# Editing a minibinder against a heptose bisphosphate phosphatase

The target is D,D-heptose 1,7-bisphosphate phosphatase from Bacteroidota, or possibly one domain of it: MKNKAIFLDRDGVINNDVGHYYIYKKDDFKLNENVILNLKKFQKNGFLLIIISNQGGISKGIYEKKDVEKVHNFLKKIFEKNGIFLKEIYYCPHHNDFENCICRKPDSLLLEKAISRFNIDVSKSYFVGDSERDIIAGKKVGMKTIKIEKNKFKISII

The starting binder has 79 residues: MGYEDFEREFERVKKKGLDAQRKFLEKVRRNNSPTLAMLRKALPKAKGGTRKEVEEDIRHLELILKSNRRKMAEVKRLQ

Folding the sequences together gives this model.
């Protein structure tokens, strides 16, 4: 039996990035309005919730994987208090110098990994993002895509 | 938040008055000036594609902070 999922970008979708070029500190991590309300609705309608995020600040030395993990643990706790259960949070730490990063959006590798691992029915699933990279990544796997305005979580068609 | 996003957000903030504009511009400066400094320190050590990304980030942050200074000067002139 296949599952359906809502895939979501993190920065500018889940959390507000106004005033920050990078977000890697718990104190700077604030949810956008309506995120909790809408994710609860998606979950109630049978969607798995999966976050796919580019975290290129790691390779640039701005922050470390441990900083990202702390923020993600903080997010999971907030969601759990509200009855929201993320199936997974994937992120690309970006190693672009000589490894040719293949996990960074607009590449679809992390989506493909999630689709296989969680037996996702692509035709019943969506990728929600605020940038063209998200749209391209979703289209590469044949997934419906929804581009929202940055920091304005408004989705009328799910 | 990139340069175009910064400009768009400032247009929204303008509708809220000069005090809101000043607070927003100070937030942007406070949060991003240290990041620019860190990127500038990282640049001599950066190689390959990472170097290009660091250079792009520096240029983007320089644009944001230059626009920020100009807008703050105008806010102060109007106060």
């Amino acid at each position: 039996m296949k599952n359906k999922a809502i895939f979501l970008d993190r920065d500018g979708v889940i959390n507000n990035d106004v005033g920050h070029y990078y977000i890697y500190k718990k104190d700077d991590f604030k949810l956008n309005e309506n995120v909790i309300l809408n994710l609860k609705k998606f979950q109630k309608n049978g969607f798995l919730l999966i976050i796919i995020s580019n975290q290129g600040g790691i390779s640039k030395g701005i922050y470390e994987k441990k900083d990202v993990e702390k923020v993600h643990n903080f997010l999971k706790k907030i969601f759990e208090k509200n009855g929201i259960f993320l199936k997974e949070i994937y992120y690309c730490p970006h190693h672009n110098d000589f490894e040719n990063c293949i996990c960074r959006k607009p590449d679809s590798l992390l989506l493909e990994k999630a689709i296989s691992r969680f037996n996702i029915d692509v035709s019943k699933s969506y990728f929600v993002g605020d940038s063209e990279r998200d749209i391209i990544a979703g289209k590469k796997v044949g997934m419906k895509t929804i581009k929202i305005e940055k920091n304005k979580f408004k989705i009328s068609i799910i | 938040m990139g340069y175009e996003d910064f400009e768009r957000e400032f247009e929204r903030v303008k509708k809220k008055g000069l005090d809101a504009q000043r607070k927003f511009l100070e937030k942007v400066r406070r949060n991003n000036s240290p990041t620019l400094a860190m990127l500038r320190k990282a640049l001599p050590k950066a190689k390959g594609g990472t170097r290009k990304e660091v250079e792009e980030d520096i240029r983007h942050l320089e644009l944001i902070l230059k626009s920020n200074r100009r807008k703050m000067a105008e806010v102060k002139r109007l106060q």

The site is mostly loops, including the target's stretch from Asp17 to Tyr24 and the regions around its Lys60, His95 and Glu149. The binder meets it with three helices and its amino terminus. All structures and outcomes here are computed, so the binding effects, however reasonable, are unmeasured predictions.

Each variant is made from the best design so far and compared with it. Residues belong to the binder unless marked as the target's.

## Val28Ala + Glu53Arg

With Val28Ala + Glu53Arg, predicted affinity falls. Val28 in helix 2 only grazes target Gly19, whereas Glu53 in helix 3 forms a salt bridge with target Arg104. The variant cannot be placed reliably, but arginine may turn that attraction into repulsion.

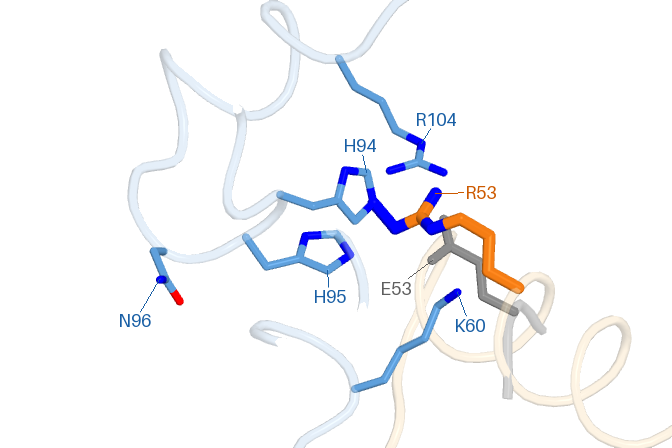
Glu53Arg near target Lys60, His95 and Arg104, with the old side chain gray, the new one orange and target residues blue. The close-ups each come from a single predicted structure, whose polar contacts are dashed; the discussion ignores those that don't recur across predictions.

## Arg12Ser + Phe24Ala + Leu61Glu

Arg12Ser + Phe24Ala + Leu61Glu ranks far worse. Originally, Arg12 in helix 1 pairs with target Glu149, Phe24 in helix 2 rests on target Val18, and Leu61 in helix 3 lies against target Tyr21. The new arrangement is uncertain; losing a charge and two hydrophobic side chains could all contribute.

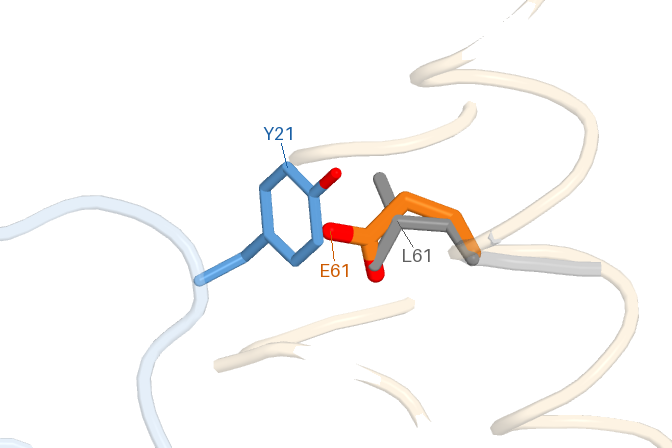
Leu61Glu beside target Tyr21, overlaid on the earlier pose.

## Met1Gln + Lys27Glu + Asn31Tyr

Met1Gln + Lys27Glu + Asn31Tyr is predicted to bind much more weakly. Met1 lies along target residues 17 to 20, while in helix 2 Lys27 hydrogen-bonds to the target's Val18 backbone and Asn31 to its His20. No dependable pose emerges, though glutamate cannot donate a hydrogen bond as lysine does.

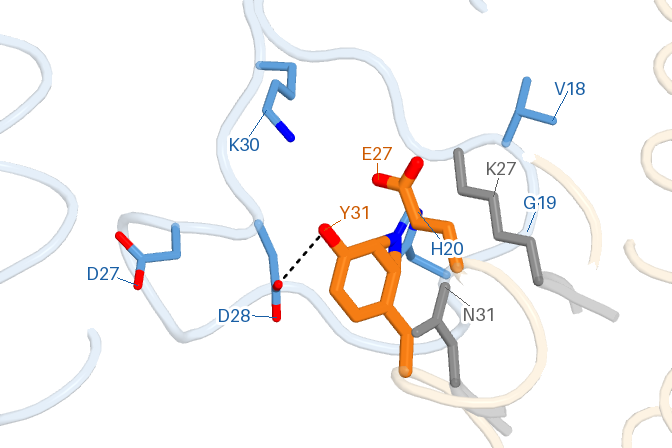
Asn31Tyr and Lys27Glu near target Val18, Gly19 and His20.

## Met1Pro + Leu61Ile

The Met1Pro + Leu61Ile variant ranks worse, and its position is unresolved. Proline may constrain a terminus whose backbone bonds to target Asp17 and His20, and isoleucine's earlier branch may fit target Tyr21 less well.

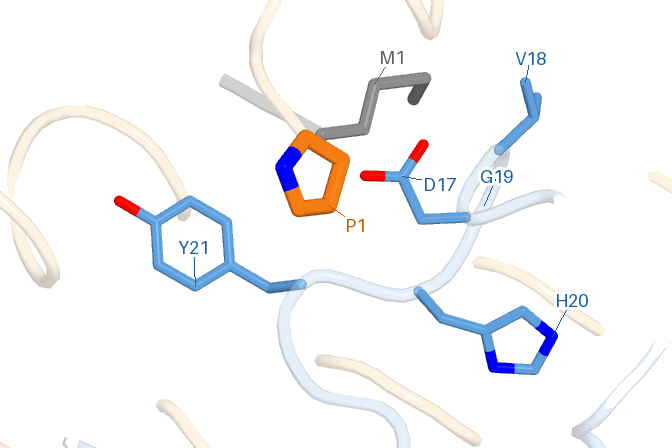
Met1Pro beside target residues Asp17 to Tyr21.

## Met1Gln + Leu61His

Predicted affinity falls sharply with Met1Gln + Leu61His. Both edits put polar groups where hydrophobic side chains meet the target's Val18 and Tyr21. That is a plausible cost, although the model is too uncertain to show it.

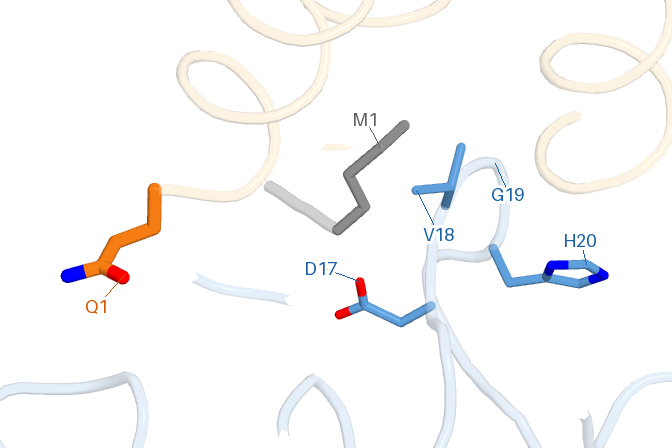
Met1Gln near target Asp17 to His20, overlaid on the earlier pose.

## Met1Lys + Arg12Lys + Glu53Leu

Met1Lys + Arg12Lys + Glu53Leu is predicted to bind more weakly, again without a trustworthy pose. Position 12 keeps its charge, but leucine cannot form a salt bridge with target Arg104, and Lys1 brings a charged side chain toward target Val18.

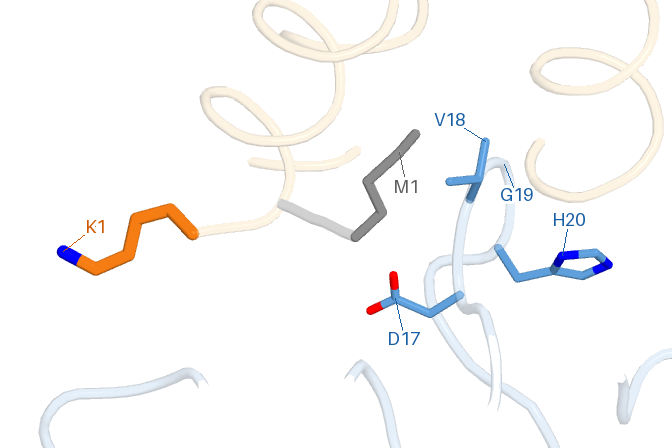
Met1Lys near target Asp17 to His20, overlaid on the earlier pose.

## Gly49Tyr + Asp57Met

Gly49Tyr + Asp57Met, both in helix 3, ranks far worse. The Gly49 backbone bonds to target Asn96, and Asp57 hydrogen-bonds to target Tyr21 and Tyr22 while pairing with target Lys60. The new contacts are unknown, but methionine cannot supply that polar network, and tyrosine adds considerable bulk.

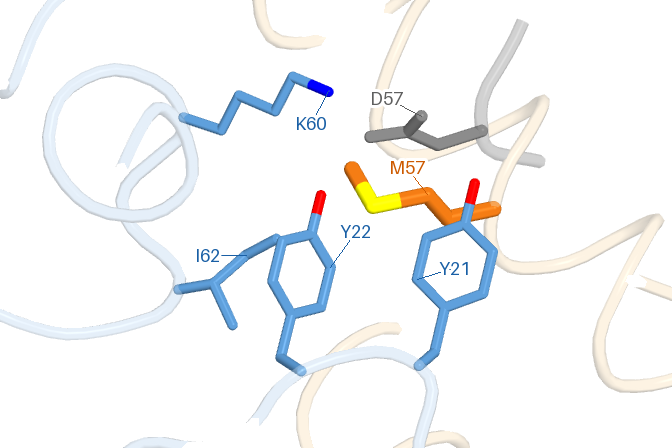
Asp57Met among target Tyr21, Tyr22, Lys60 and Ile62.

## Met38His + Glu53Asp + His60Gln

Predicted affinity rises with Met38His + Glu53Asp + His60Gln, and these edits are kept. In helix 2, His38 retains methionine's contact with target Ile62 and adds a hydrogen bond to the target's Gly61 backbone. The shorter Asp53 leaves target Arg104 and settles against target His95. In helix 3, Gln60 still touches target Tyr21, without histidine's hydrogen bond. Those two lost interactions are evidently dispensable here, though no single edit can take the credit.

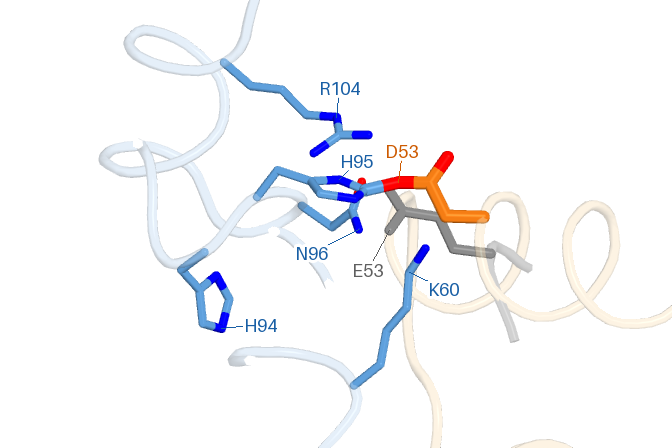
Glu53Asp near target Lys60, His95 and Arg104.

## Met1Leu + His38Met + Val54Leu

Met1Leu + His38Met + Val54Leu ranks worse. Leu1 preserves the terminal contacts and also reaches target Lys150, and Leu54 in helix 3 meets target Lys60 as valine does. Met38 gives up the bond to target Gly61, which may matter in this combination.

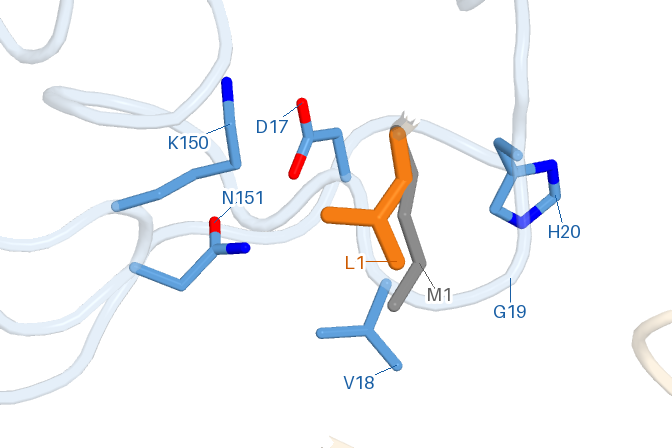
Met1Leu near target Asp17 to His20 and Lys150.

## Met1Asn + Leu61Ile

For Met1Asn + Leu61Ile, predicted affinity drops steeply and placement becomes unreliable. Short, polar asparagine may cover target Val18 poorly, but its effect cannot be separated from that of isoleucine beside target Tyr21.

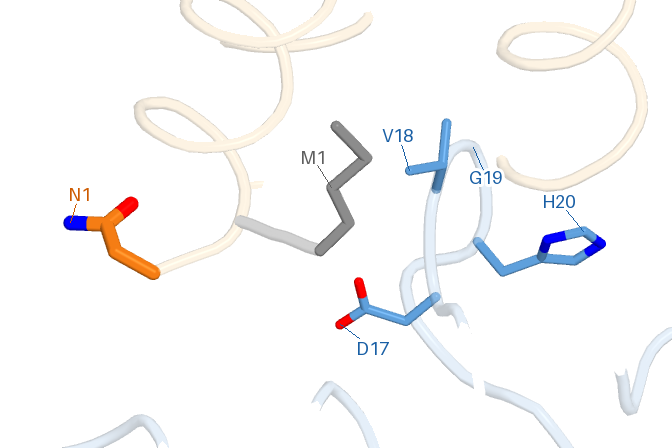
Met1Asn near target Asp17 to His20, overlaid on the earlier pose.

## Asn31His + Thr35Val

Asn31His + Thr35Val is predicted to bind more tightly and becomes the best design so far. His31 lies against target His20 without asparagine's hydrogen bond. One helical turn along, Val35 keeps threonine's contact with target Tyr22 but loses that with target Ile62. A ring against a ring, and a methyl in place of a hydroxyl, may suit this aromatic surface.

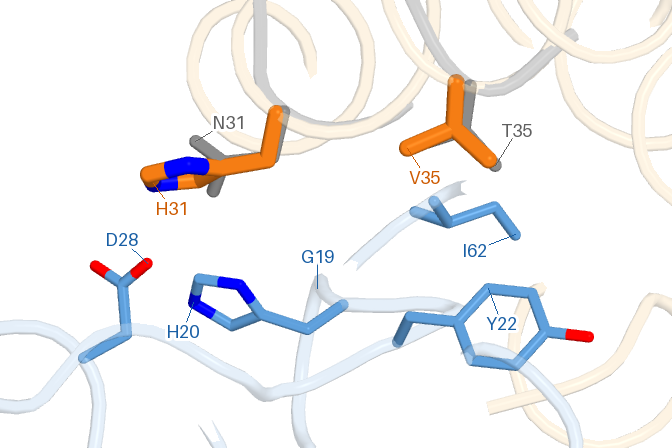
Asn31His and Thr35Val near target His20, Tyr22, Asp28 and Ile62.

## Gly2Thr + Asp57Asn

The Gly2Thr + Asp57Asn variant ranks far worse, with no clear pose. Asparagine has nearly aspartate's shape but lacks the charge to pair with target Lys60. Threonine could also restrict the terminal loop, where Gly2 brushes target Tyr21.

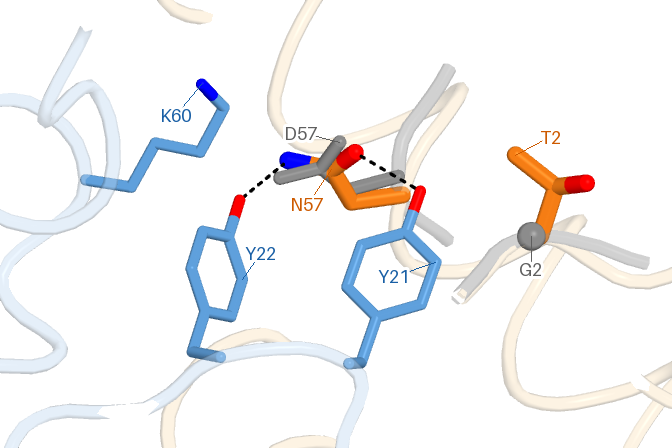
Asp57Asn and Gly2Thr near target Tyr21, Tyr22 and Lys60.

## Arg12Tyr + Val28Trp

With Arg12Tyr + Val28Trp, predicted affinity falls sharply. Arg12 has no stable partner at this stage, and tyrosine merely skims target Lys152. Trp28 presses more fully on target Gly19, but Met1 loses contact with target Asp17 and Lys27 loses its bond to target Val18. The large ring may disturb its neighbours.

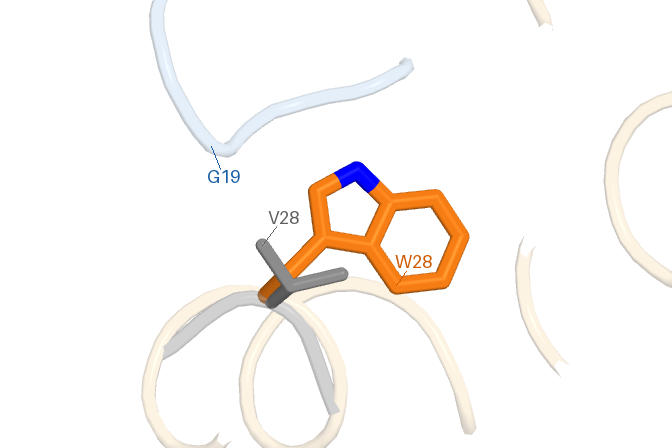
Val28Trp beside target Gly19.

## His38Ser + Asp57Glu

His38Ser + Asp57Glu is predicted to bind far more weakly. His38 bonds to the backbone of target Lys60 and Gly61, while serine makes no lasting contact. Glu57 keeps the salt bridge and the bond to target Tyr22 but loses the bond to target Tyr21, suggesting that length matters as well as charge.

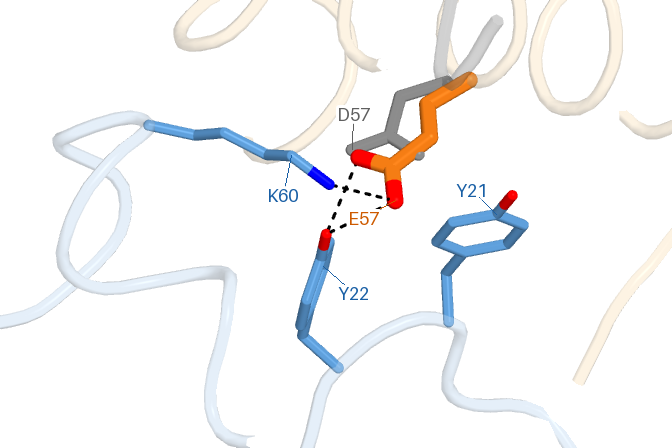
Asp57Glu among target Tyr21, Tyr22 and Lys60.

## Arg12Lys + Leu39Ala

Arg12Lys + Leu39Ala ranks better and is carried forward. Ala39 in helix 2 still touches target Ile62, and Lys12 sits near the like-charged target Lys152, so the direct contacts explain little. Elsewhere, His31 gains a hydrogen bond to target Asp28 and His38 one to target Tyr24, while contacts from Asp5, Phe24 and His38 to other target residues weaken or vanish. The smaller alanine may let helix 2 reseat.

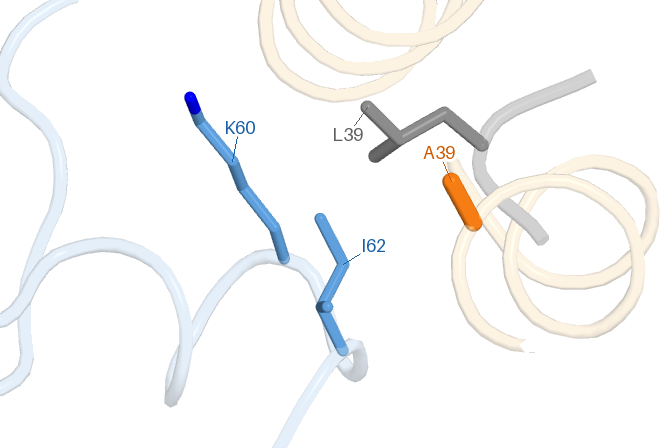
Leu39Ala near target Lys60 and Ile62.

## Asp53Trp + Gln60Met

Asp53Trp + Gln60Met leaves predicted affinity about the same and is not kept. Tryptophan rests on target His95 and Asn96, giving up aspartate's hydrogen bond to His95 but also its closeness to negatively charged target Asp97. These effects may cancel. Met60, like glutamine, lies against target Tyr21.

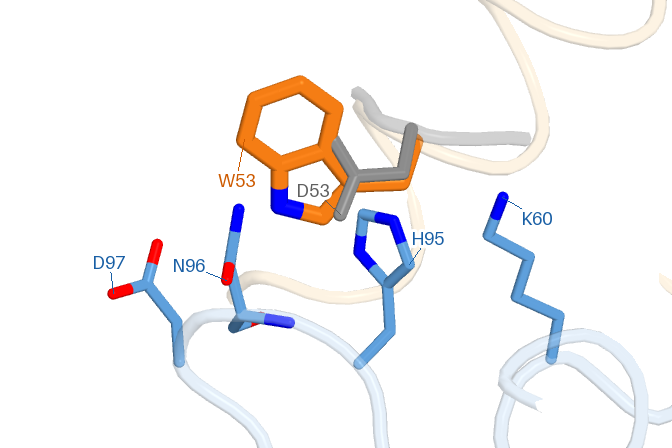
Asp53Trp near target Lys60, His95, Asn96 and Asp97.

## Phe24Met + Lys27Gln + Thr50Leu

Predicted affinity falls with Phe24Met + Lys27Gln + Thr50Leu. Position 24 stays marginal to target Val18, and in helix 3 position 50 shifts from target Lys60 and His95 to target Ser59 and Lys60. Gln27 loses the bond to the target's Val18 backbone, a plausible cost despite a new salt bridge between Lys12 and target Glu149.

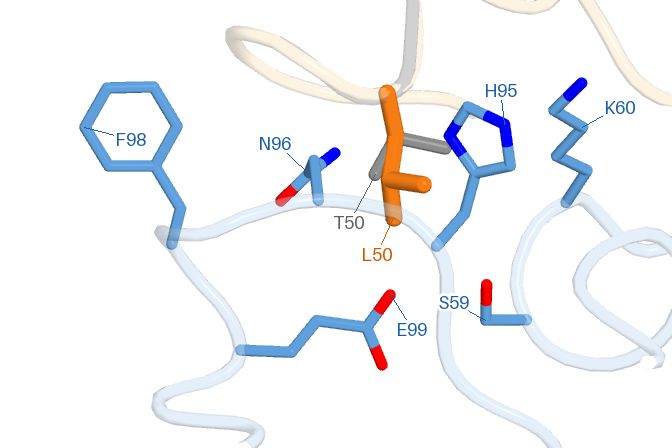
Thr50Leu near target Ser59, Lys60 and His95.

## Phe24Trp + Ala39Ser

Phe24Trp + Ala39Ser ranks far worse. Tryptophan makes firmer contact with target Val18, while serine scarcely reaches target Ile62. Lys27 loses its backbone bond and His38 leaves target Tyr24, so added bulk may again be displacing helix 2.

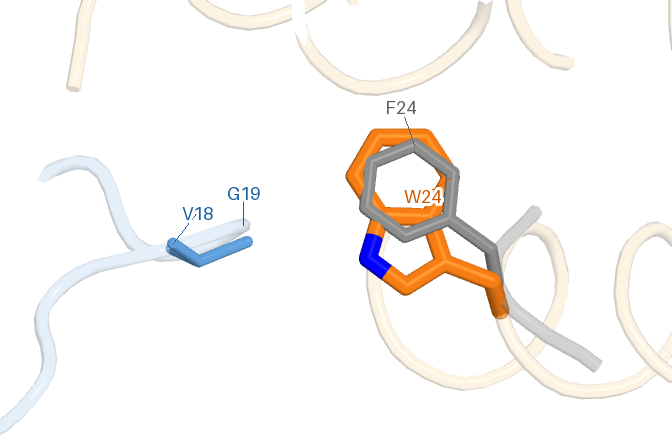
Phe24Trp beside target Val18 and Gly19.

## Phe24Leu + His38Met

Phe24Leu + His38Met is predicted to bind more tightly and is kept. Leu24 only grazes target Val18, as phenylalanine does. Met38 lies against target Tyr24, without histidine's hydrogen bonds. Asp5 regains target Lys150 and Lys12 pairs with target Glu149, while contacts around target Lys60 to Ile62 thin out. His38Met earlier appears in a variant that ranks worse, so its value may depend on the surrounding edits.

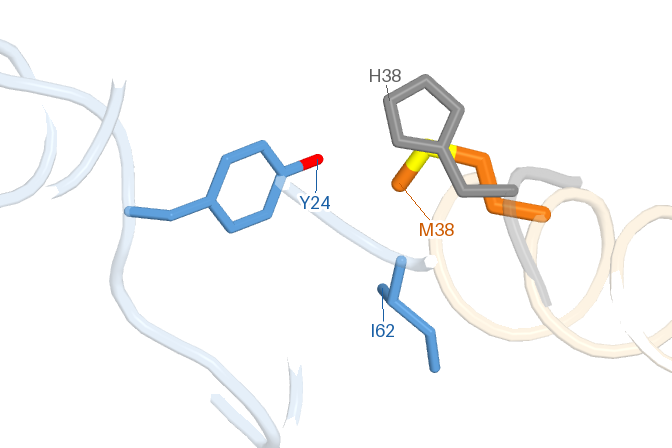
His38Met near target Tyr24 and Ile62.

## What the target wants

This last variant is the best overall. It ranks far better than the start, with a confidently predicted interface, and carries Arg12Lys + Phe24Leu + Asn31His + Thr35Val + Leu39Ala + Glu53Asp + His60Gln.

Its sequence is: MGYEDFEREFEKVKKKGLDAQRKLLEKVRRHNSPVLAMARKALPKAKGGTRKDVEEDIRQLELILKSNRRKMAEVKRLQ

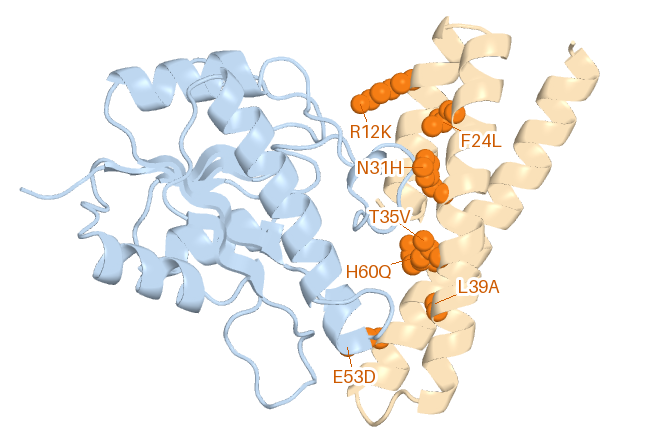
The final complex, with the target pale blue, the binder pale orange and side chains that differ from the start as orange spheres.

Because edits always come in groups, preferences at single positions are inferences. The predictions favor a short acid at 57, linking the target's Tyr21, Tyr22 and Lys60, with hydrophobic Leu61 and Ile64 against the same Tyr21. Along the target's Val18 loop, they favor keeping Met1 and the backbone hydrogen bonds from Lys27 and Asn32.

On helix 2, the favored combination has His31 against target His20, Val35 against target Tyr22, methionine or histidine at 38 reaching target Tyr24, and a small alanine at 39. Lys12 offers a positive charge to target Glu149. Positions 53 and 60 appear more tolerant.

The predictions argue against replacing Met1, Lys27, Asp57 or Leu61, and against tryptophan at 24 or 28, where closer local contact comes with the loss of Lys27's hydrogen bond.